# Sequence changes in a nanobody against a Klebsiella alpha-L-rhamnosidase family protein

The target is a Klebsiella protein of the alpha-L-rhamnosidase family, possibly a single domain of it.

Target sequence: MLSINYQTENIIVDHLPIMVCWSTNYPQKSFSIKVYKGAELVSLIAREGNNTIVTLDAISLQSFTSYTIEVLTHGDNGENNVFKNSFYDQ

Starting nanobody, numbered sequentially along the chain: QVQLQESGGGLVQAGGSLRLSCAASGSSFSDYDMGWYRQAPGKQRELVAVIEGSSALYADSVKGRFTISRDNAKNTVYLQMDSLRPEDTAVYYCNAETRGDYREEYWGQGTQVTVSS

A model of the two together, with the target as the first chain:
Amino acid sequence: MLSINYQTENIIVDHLPIMVCWSTNYPQKSFSIKVYKGAELVSLIAREGNNTIVTLDAISLQSFTSYTIEVLTHGDNGENNVFKNSFYDQ
Amino acid sequence: QVQLQESGGGLVQAGGSLRLSCAASGSSFSDYDMGWYRQAPGKQRELVAVIEGSSALYADSVKGRFTISRDNAKNTVYLQMDSLRPEDTAVYYCNAETRGDYREEYWGQGTQVTVSS
């Protein structure tokens, strides 16, 4: 299970699906998950709601490639946060 | 801060084309990642396309039919919609999002697209 929290270092991913977990300190209105290969956006999930666990099972990953994942959350009162991590698909 | 105004929606027959525009005003347009979302009656708002720099990503349901582009000189993002289908009927929303560690998100008011058989 891949867990995305503040300031996590490189993580090795063995297989899909990947479970992405986070927490907020405010009521969450919506979230998005962005996966990058370098500067290229390769996957985006965007949903309304208070979910804080999402499974990435439709993403195509290249072996031996580093990716950056960002979880963006928004609250009802203008709260927002960005959680960033890197992972490496073996 | 940015204010977004969509235009170009309307009624079109299946197989037809429309081009949506989203004009941005206020803050510098080049600071934002831009996207198009849509919401059909009774459904949640869903991603259509996003453009970040020169990188574009599309929902599977619109790949090959829709093209997102931006013109930073005109502070405008476009959605070219070809080969339209009745299931593309929705209100289309423009979205802007700041970059960096503090992400602000802005939405337009939406433009109705109706595709008839």
């Amino acid at each position: 299970m891949l867990s995305i929290n503040y300031q996590t270092e490189n993580i090795i991913v063995d297989h899909l699906p990947i479970m992405v977990c986070w927490s907020t300190n405010y009521p969450q209105k919506s979230f998005s998950i962005k996966v990058y290969k370098g500067a290229e956006l390769v996957s985006l999930i965007a949903r309304e709601g208070n979910n804080t666990i999402v499974t990435l099972d439709a993403i195509s990953l290249q072996s031996f490639t580093s990716y950056t994942i960002e979880v963006l959350t928004h609250g009802d009162n203008g709260e927002n946060n960005v959680f960033k991590n890197s992972f490496y698909d073996q | 801060q940015v204010q977004l105004q969509e235009s170009g929606g309307g009624l079109v027959q299946a197989g037809g084309s429309l081009r949506l525009s989203c004009a941005a005003s206020g803050s510098s347009f080049s600071d934002y990642d831009m996207g198009w979302y849509r919401q059909a009656p009774g459904k949640q708002r869903e991603l259509v396309a996003v453009i970040e720099g020169s990188s574009a990503l599309y929902a599977d349901s619109v790949k090959g039919r829709f093209t997102i582009s931006r013109d930073n000189a005109k502070n405008t993002v476009y959605l070219q919609m070809d080969s339209l289908r009745p299931e593309d009927t929705a209100v289309y929303y423009c979205n802007a999002e700041t970059r960096g560690d503090y992400r602000e998100e802005y939405w337009g008011q939406g433009t109705q697209v109706t595709v008839s058989s």

All structures and outcomes are computed rather than measured, with each change judged by how a prediction model scores the interface.

## D33E

With D33E in CDR1, computed binding goes down relative to the starting design, which remains the incumbent. The nanobody's D33 only grazes target K34. Glutamate keeps the charge and reaches one carbon farther, yet the variant cannot be placed confidently on the target. So faint an original contact does little to explain the loss.

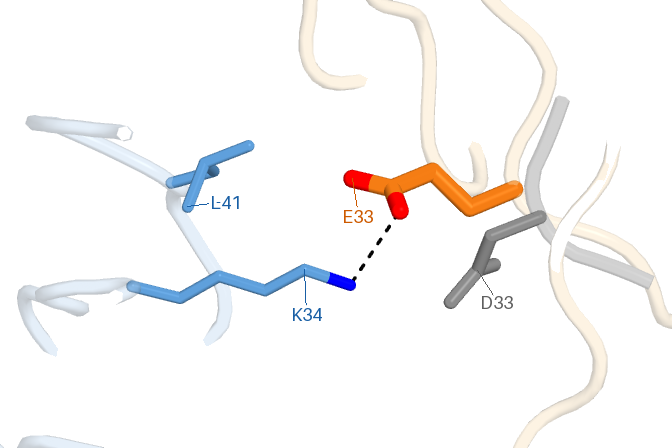
D33E near target K34 and L41, with the old side chain in gray, the new one in orange and target residues in blue. The close-ups each come from a single predicted structure, whose polar contacts are dashed; the description keeps to bonds found in a majority of the models.

## S55K/E104Q

S55K in CDR2 and E104Q in CDR3 together give a variant that is inferior by the score. In the incumbent, S55 lies at the fringe of target E40 and L41, and E104 brushes target N80. Lysine might in principle pair with E40, but no reliable pose emerges. This variant alone cannot show which change is responsible, and neither is kept.

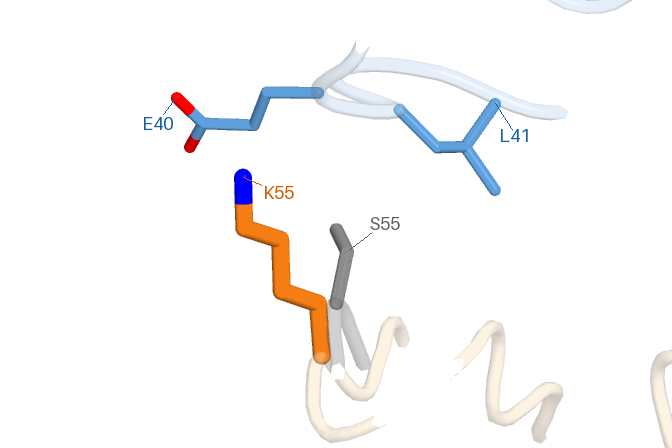
S55K beside target E40 and L41.

## S55P

When S55P is made, predicted affinity falls sharply. The nanobody's serine makes little contact with target E40 and L41, so the cost may lie in the shape of CDR2. Proline restricts the backbone and removes both the amide hydrogen and the hydroxyl. The binding mode becomes uncertain, and serine stays.

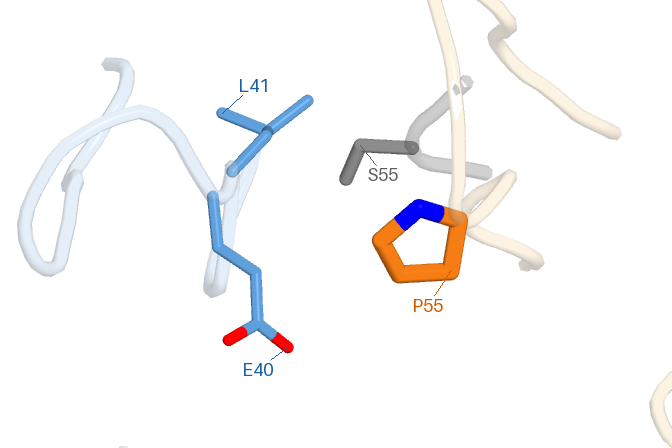
S55P, laid onto the earlier design's pose, with target E40 and L41.

## E104Q

E104Q on its own leaves computed binding about level, and the incumbent stands. The glutamine skims target G78 and N80, much as glutamate skimmed N80. A salt bridge appears between framework R45 and target E48, without net benefit. Because E104Q is tolerated alone, S55K is the likelier cause of the loss in the earlier pair.

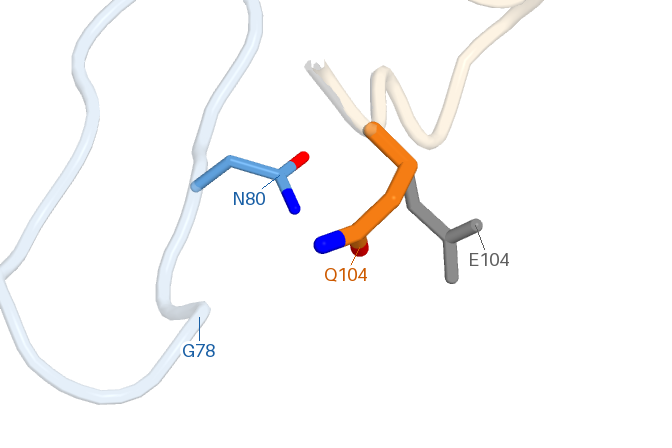
E104Q with target G78 and N80.

## R103Y

The CDR3 change R103Y is far inferior by the score and is dropped. The nanobody's R103 forms a salt bridge with target E70, lies against L72 and V82, and hydrogen-bonds to N80 through the backbone. It also sits near the target's like-charged K34 and K84. Tyrosine would relieve that repulsion but cannot form the salt bridge, and the model finds no dependable pose. Arginine's contacts appear to outweigh its unfavorable neighbors.

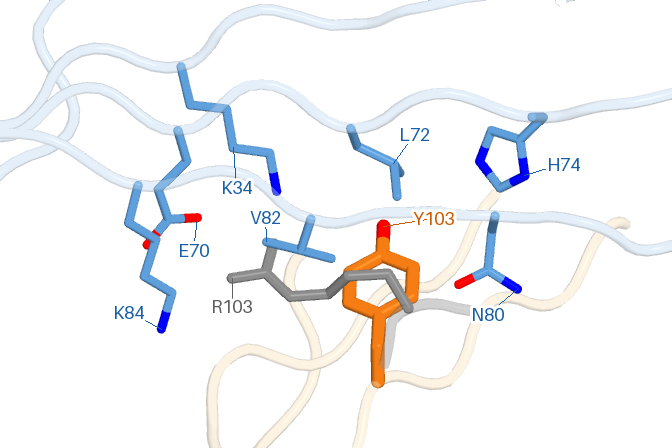
R103Y among target K34, E70, L72, H74, N80, V82 and K84.

## E52I

With E52I in CDR2, computed binding goes down steeply. The incumbent's E52 makes a salt bridge to target K34 and a hydrogen bond to Y36, while resting against Y36 and L41. Isoleucine offers a nonpolar surface but neither polar interaction, which probably explains why the complex is no longer predicted with confidence. Glutamate is retained.

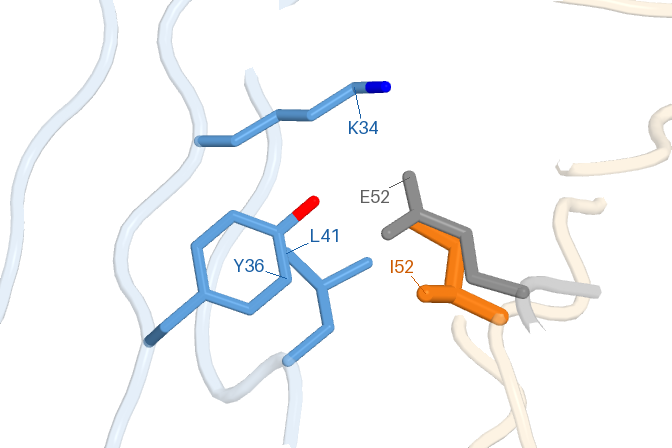
E52I with target K34, Y36 and L41.

## E104T

For E104T, predicted affinity is essentially unchanged, so the incumbent is kept. The nanobody's glutamate has only a glancing contact with target N80, and the shorter threonine makes no consistent contact at all. As with glutamine, removing the charge costs little, suggesting that E104 contributes little to the interface.

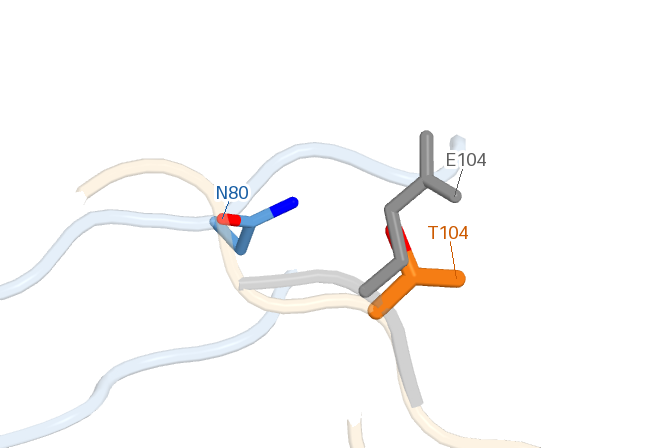
E104T near target N80.

## D101W

D101W in CDR3 makes predicted affinity fall a long way. The nanobody's aspartate pairs with target K84, whereas tryptophan is uncharged and much bulkier. No trustworthy pose remains, so the lost salt bridge cannot be separated from crowding or a change in loop shape. D101 stays in place.

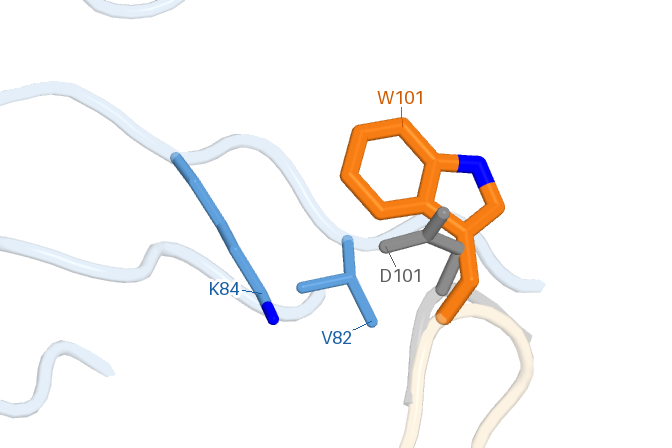
D101W beside target V82 and K84.

## V50P/R103N

Combining V50P in CDR2 with R103N gives a variant that is much inferior by the score. The incumbent's V50 rests on target L44, and proline could distort the backbone there. Asparagine at 103 lacks arginine's charge for target E70 and its length for covering L72 and V82. Either change could account for the poorly defined complex, and both are discarded.

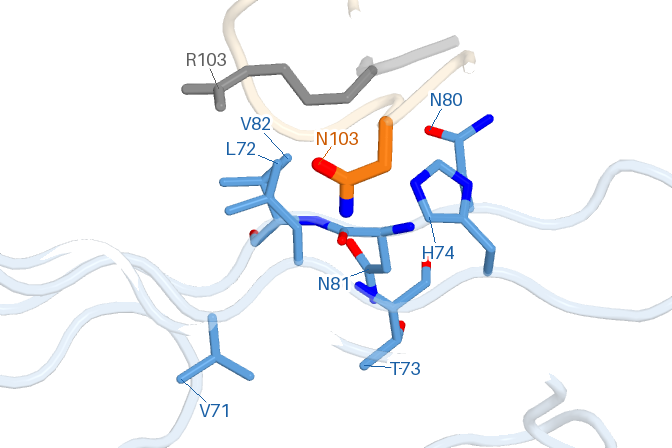
R103N, laid onto the earlier design's pose, with target V71, L72, T73, H74, N80, N81 and V82.

## E97F/E104S

With the CDR3 changes E97F and E104S, computed binding goes far down, and neither is carried forward. Phenylalanine removes the salt bridge from the nanobody's E97 to target K34, while serine replaces a residue that scarcely reaches target N80. The pose is unresolved. Earlier tolerance at 104 points toward E97F, although this pair does not isolate it.

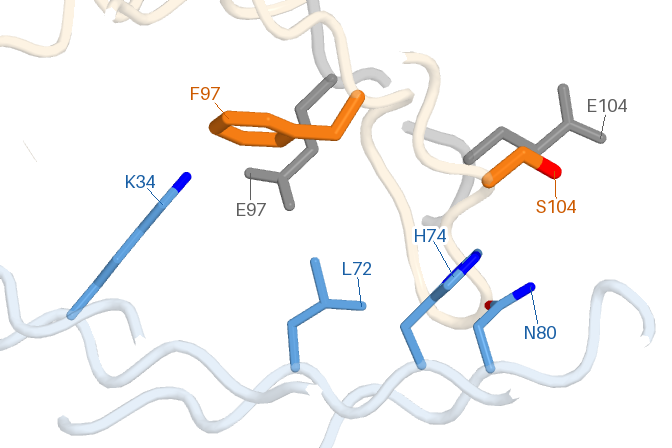
E97F and E104S with target K34, L72, H74 and N80.

## E97L

E97L alone causes predicted affinity to fall heavily. Leucine is fairly close to glutamate in size but cannot pair with target K34, and the model again fails to settle on a pose. Both variants with a hydrophobic residue at 97 fare badly, which suggests that this position needs its charge. The starting design is still the incumbent.

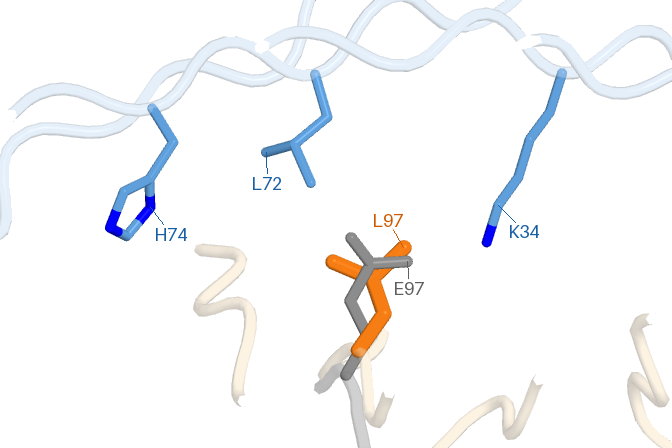
E97L with target K34, L72 and H74.

## E105L

With E105L in CDR3, computed binding goes up, and the variant becomes the incumbent. Both the old glutamate and the new leucine lie against target H74, so the partner is the same. The glutamate had no salt bridge to the target to lose. Leucine plausibly covers the histidine ring without the cost of partly burying a charge.

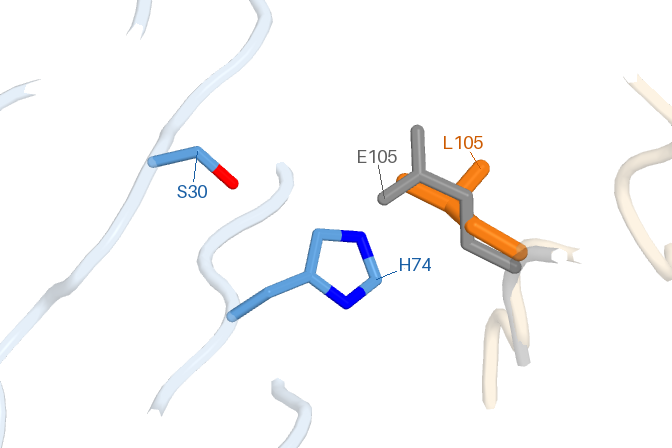
E105L with target S30 and H74.

## V50F

Added to E105L, V50F is superior by the score and is carried forward. Valine touches only target L44, whereas the larger phenylalanine reaches K34 and L41 as well. The nanobody's S55 also settles against target L41 and hydrogen-bonds to its backbone. The ring probably fills space over the two leucines and the hydrocarbon part of the lysine, helping CDR2 to sit more closely.

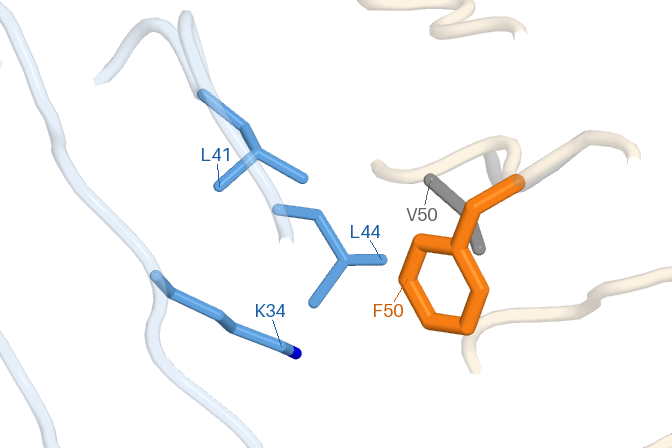
V50F with target K34, L41 and L44.

## L57I

When L57I is introduced in CDR2, predicted affinity rises again. Leucine contacts target L41, V42, S43 and L44, while isoleucine keeps only L41 and V42, so the contacts do not explain the gain. A side chain branched near the backbone may suit the local conformation better. The incumbent now carries V50F/L57I/E105L.

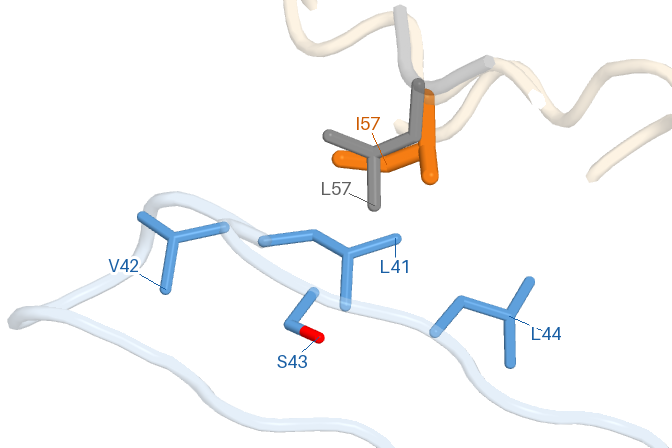
L57I along target L41, V42, S43 and L44.

## E52D

E52D is inferior to the incumbent by the score. Aspartate preserves the charge but is one carbon shorter. It loses the salt bridge to target K34 and the hydrogen bond to Y36, leaving only marginal contact with Y36, A39 and L41. Taken with E52I, this implies that position 52 needs both a carboxylate and the reach to deliver it. E52 is kept.

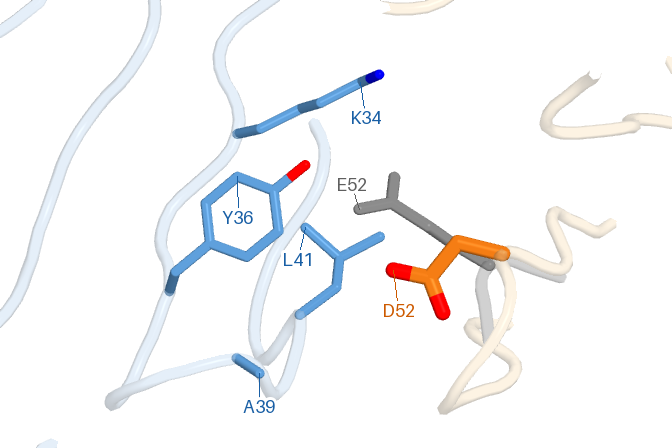
E52D with target K34, Y36, A39 and L41.

## R103E

With R103E, computed binding goes down drastically. The incumbent's arginine still pairs with target E70 and covers L72 and V82, and it now has backbone hydrogen bonds to both H74 and N80. Glutamate might seem suited to the target's nearby K34 and K84, but it would face a like charge at E70, and no convincing pose results. Every variant that replaces R103 fares far worse, so arginine remains.

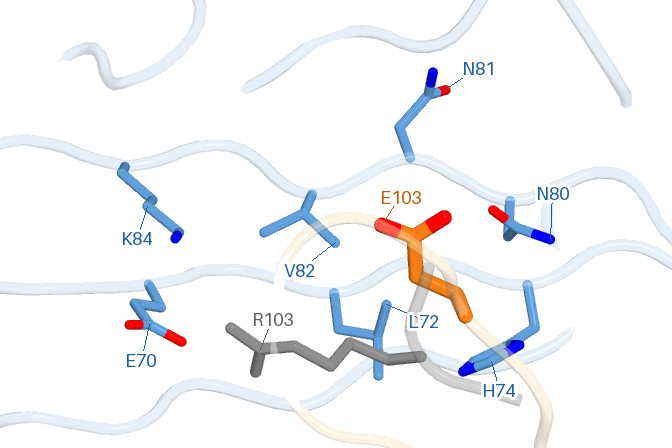
R103E among target E70, L72, H74, N80, N81, V82 and K84.

## L105F

For L105F, predicted affinity falls and leucine is retained. Phenylalanine keeps the contact with target H74 and adds one with L72, so the wider contact brings no benefit. The rigid ring may fit less well, or may intrude where the nanobody's R103 already covers L72. Hydrophobicity alone does not seem to be enough at 105.

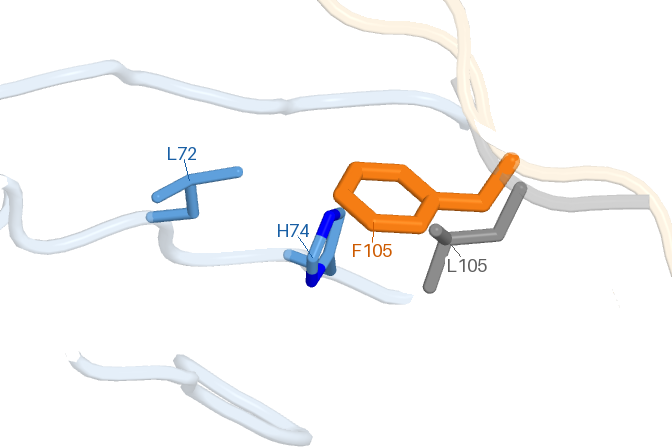
L105F beside target L72 and H74.

## I57V/E104D

The pair I57V/E104D is superior by the score and becomes the incumbent. Valine keeps isoleucine's contacts with target L41 and V42 and regains one with L44. Aspartate hydrogen-bonds to target N80, which glutamate only brushed. Framework Q44 also comes to rest against target E48. Both shorter side chains plausibly fit more snugly, but neither change is tested alone, so the gain belongs to the pair.

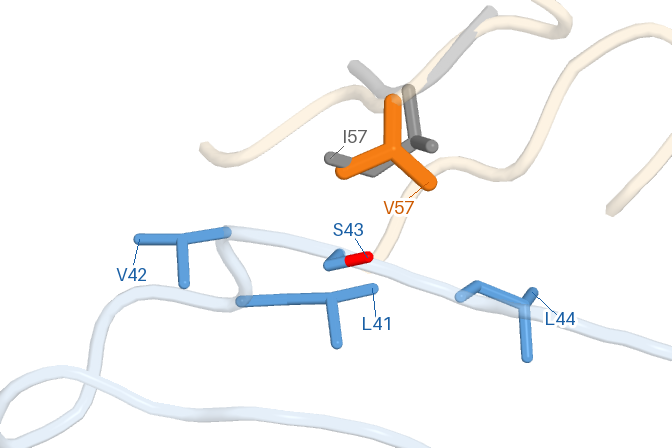
I57V along target L41, V42, S43 and L44.

## Y102L

With Y102L in CDR3, computed binding holds about steady, and the change is not adopted. Leucine lies against target N80 just as tyrosine does. This contact appears to require neither the aromatic ring nor the hydroxyl.

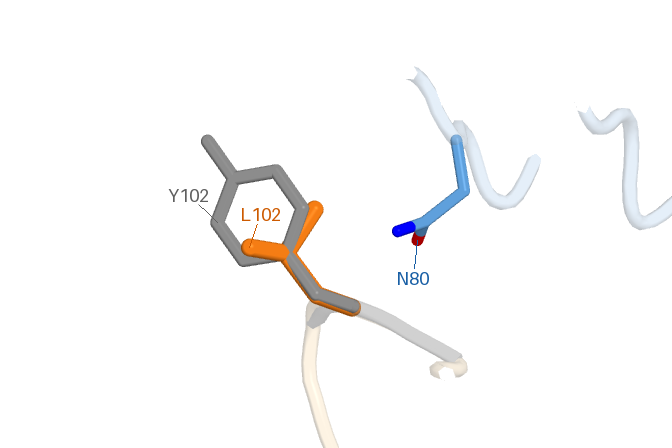
Y102L beside target N80.

## The final design

The best design overall carries V50F/L57V/E104D/E105L relative to the start. It is far superior to the starting nanobody by the score, and its interface is predicted with confidence.

Final sequence: QVQLQESGGGLVQAGGSLRLSCAASGSSFSDYDMGWYRQAPGKQRELVAFIEGSSAVYADSVKGRFTISRDNAKNTVYLQMDSLRPEDTAVYYCNAETRGDYRDLYWGQGTQVTVSS

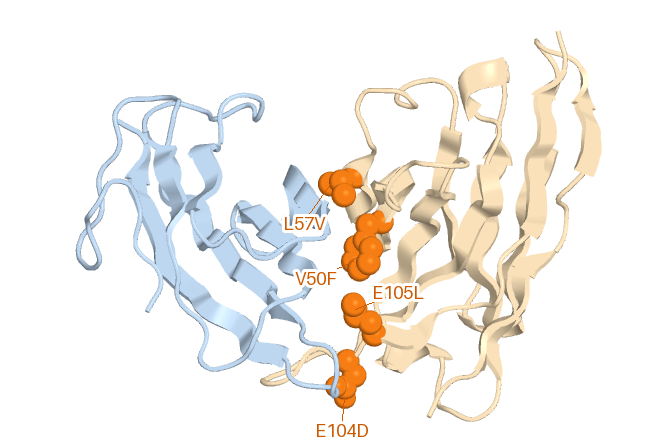
The final complex, with the target in pale blue, the nanobody in pale orange and side chains that differ from the start as orange spheres.

## What this target wants from a binder

The site lies mostly on the target's strands, and the predictions favor well-placed charges alongside fitted nonpolar contacts. Target K34 is met by two nanobody glutamates: E97, and E52, whose length also lets it hydrogen-bond to target Y36. Arginine is favored at 103, where it pairs with target E70 and covers L72 and V82 despite the nearby lysines. Aspartate is preferred to tryptophan at 101, although its salt bridge to target K84 is not evident in the final model.

Over target L41, V42 and L44, the predictions favor phenylalanine at 50 and a compact, branched side chain at 57. Of the contacts first seen for F50, only that with L44 persists in the final model. The nanobody's S55 hydrogen-bonds to the backbone of target L41, and framework Y37, Q44 and L47 rest on target A46, E48 and L44, respectively. Against target H74, leucine at 105 is preferred to glutamate or phenylalanine. Near target N80 there is more freedom: position 102 accepts tyrosine or leucine, and 104 tolerates several polar residues, with aspartate supplying a hydrogen bond.

The predictions argue against replacing the salt-bridging residues with hydrophobic ones, reversing the charge at 103, shortening E52, lengthening D33, or putting proline, and probably lysine, at 55. They favor keeping the charge pairs intact while adjusting the size and shape of the side chains around them.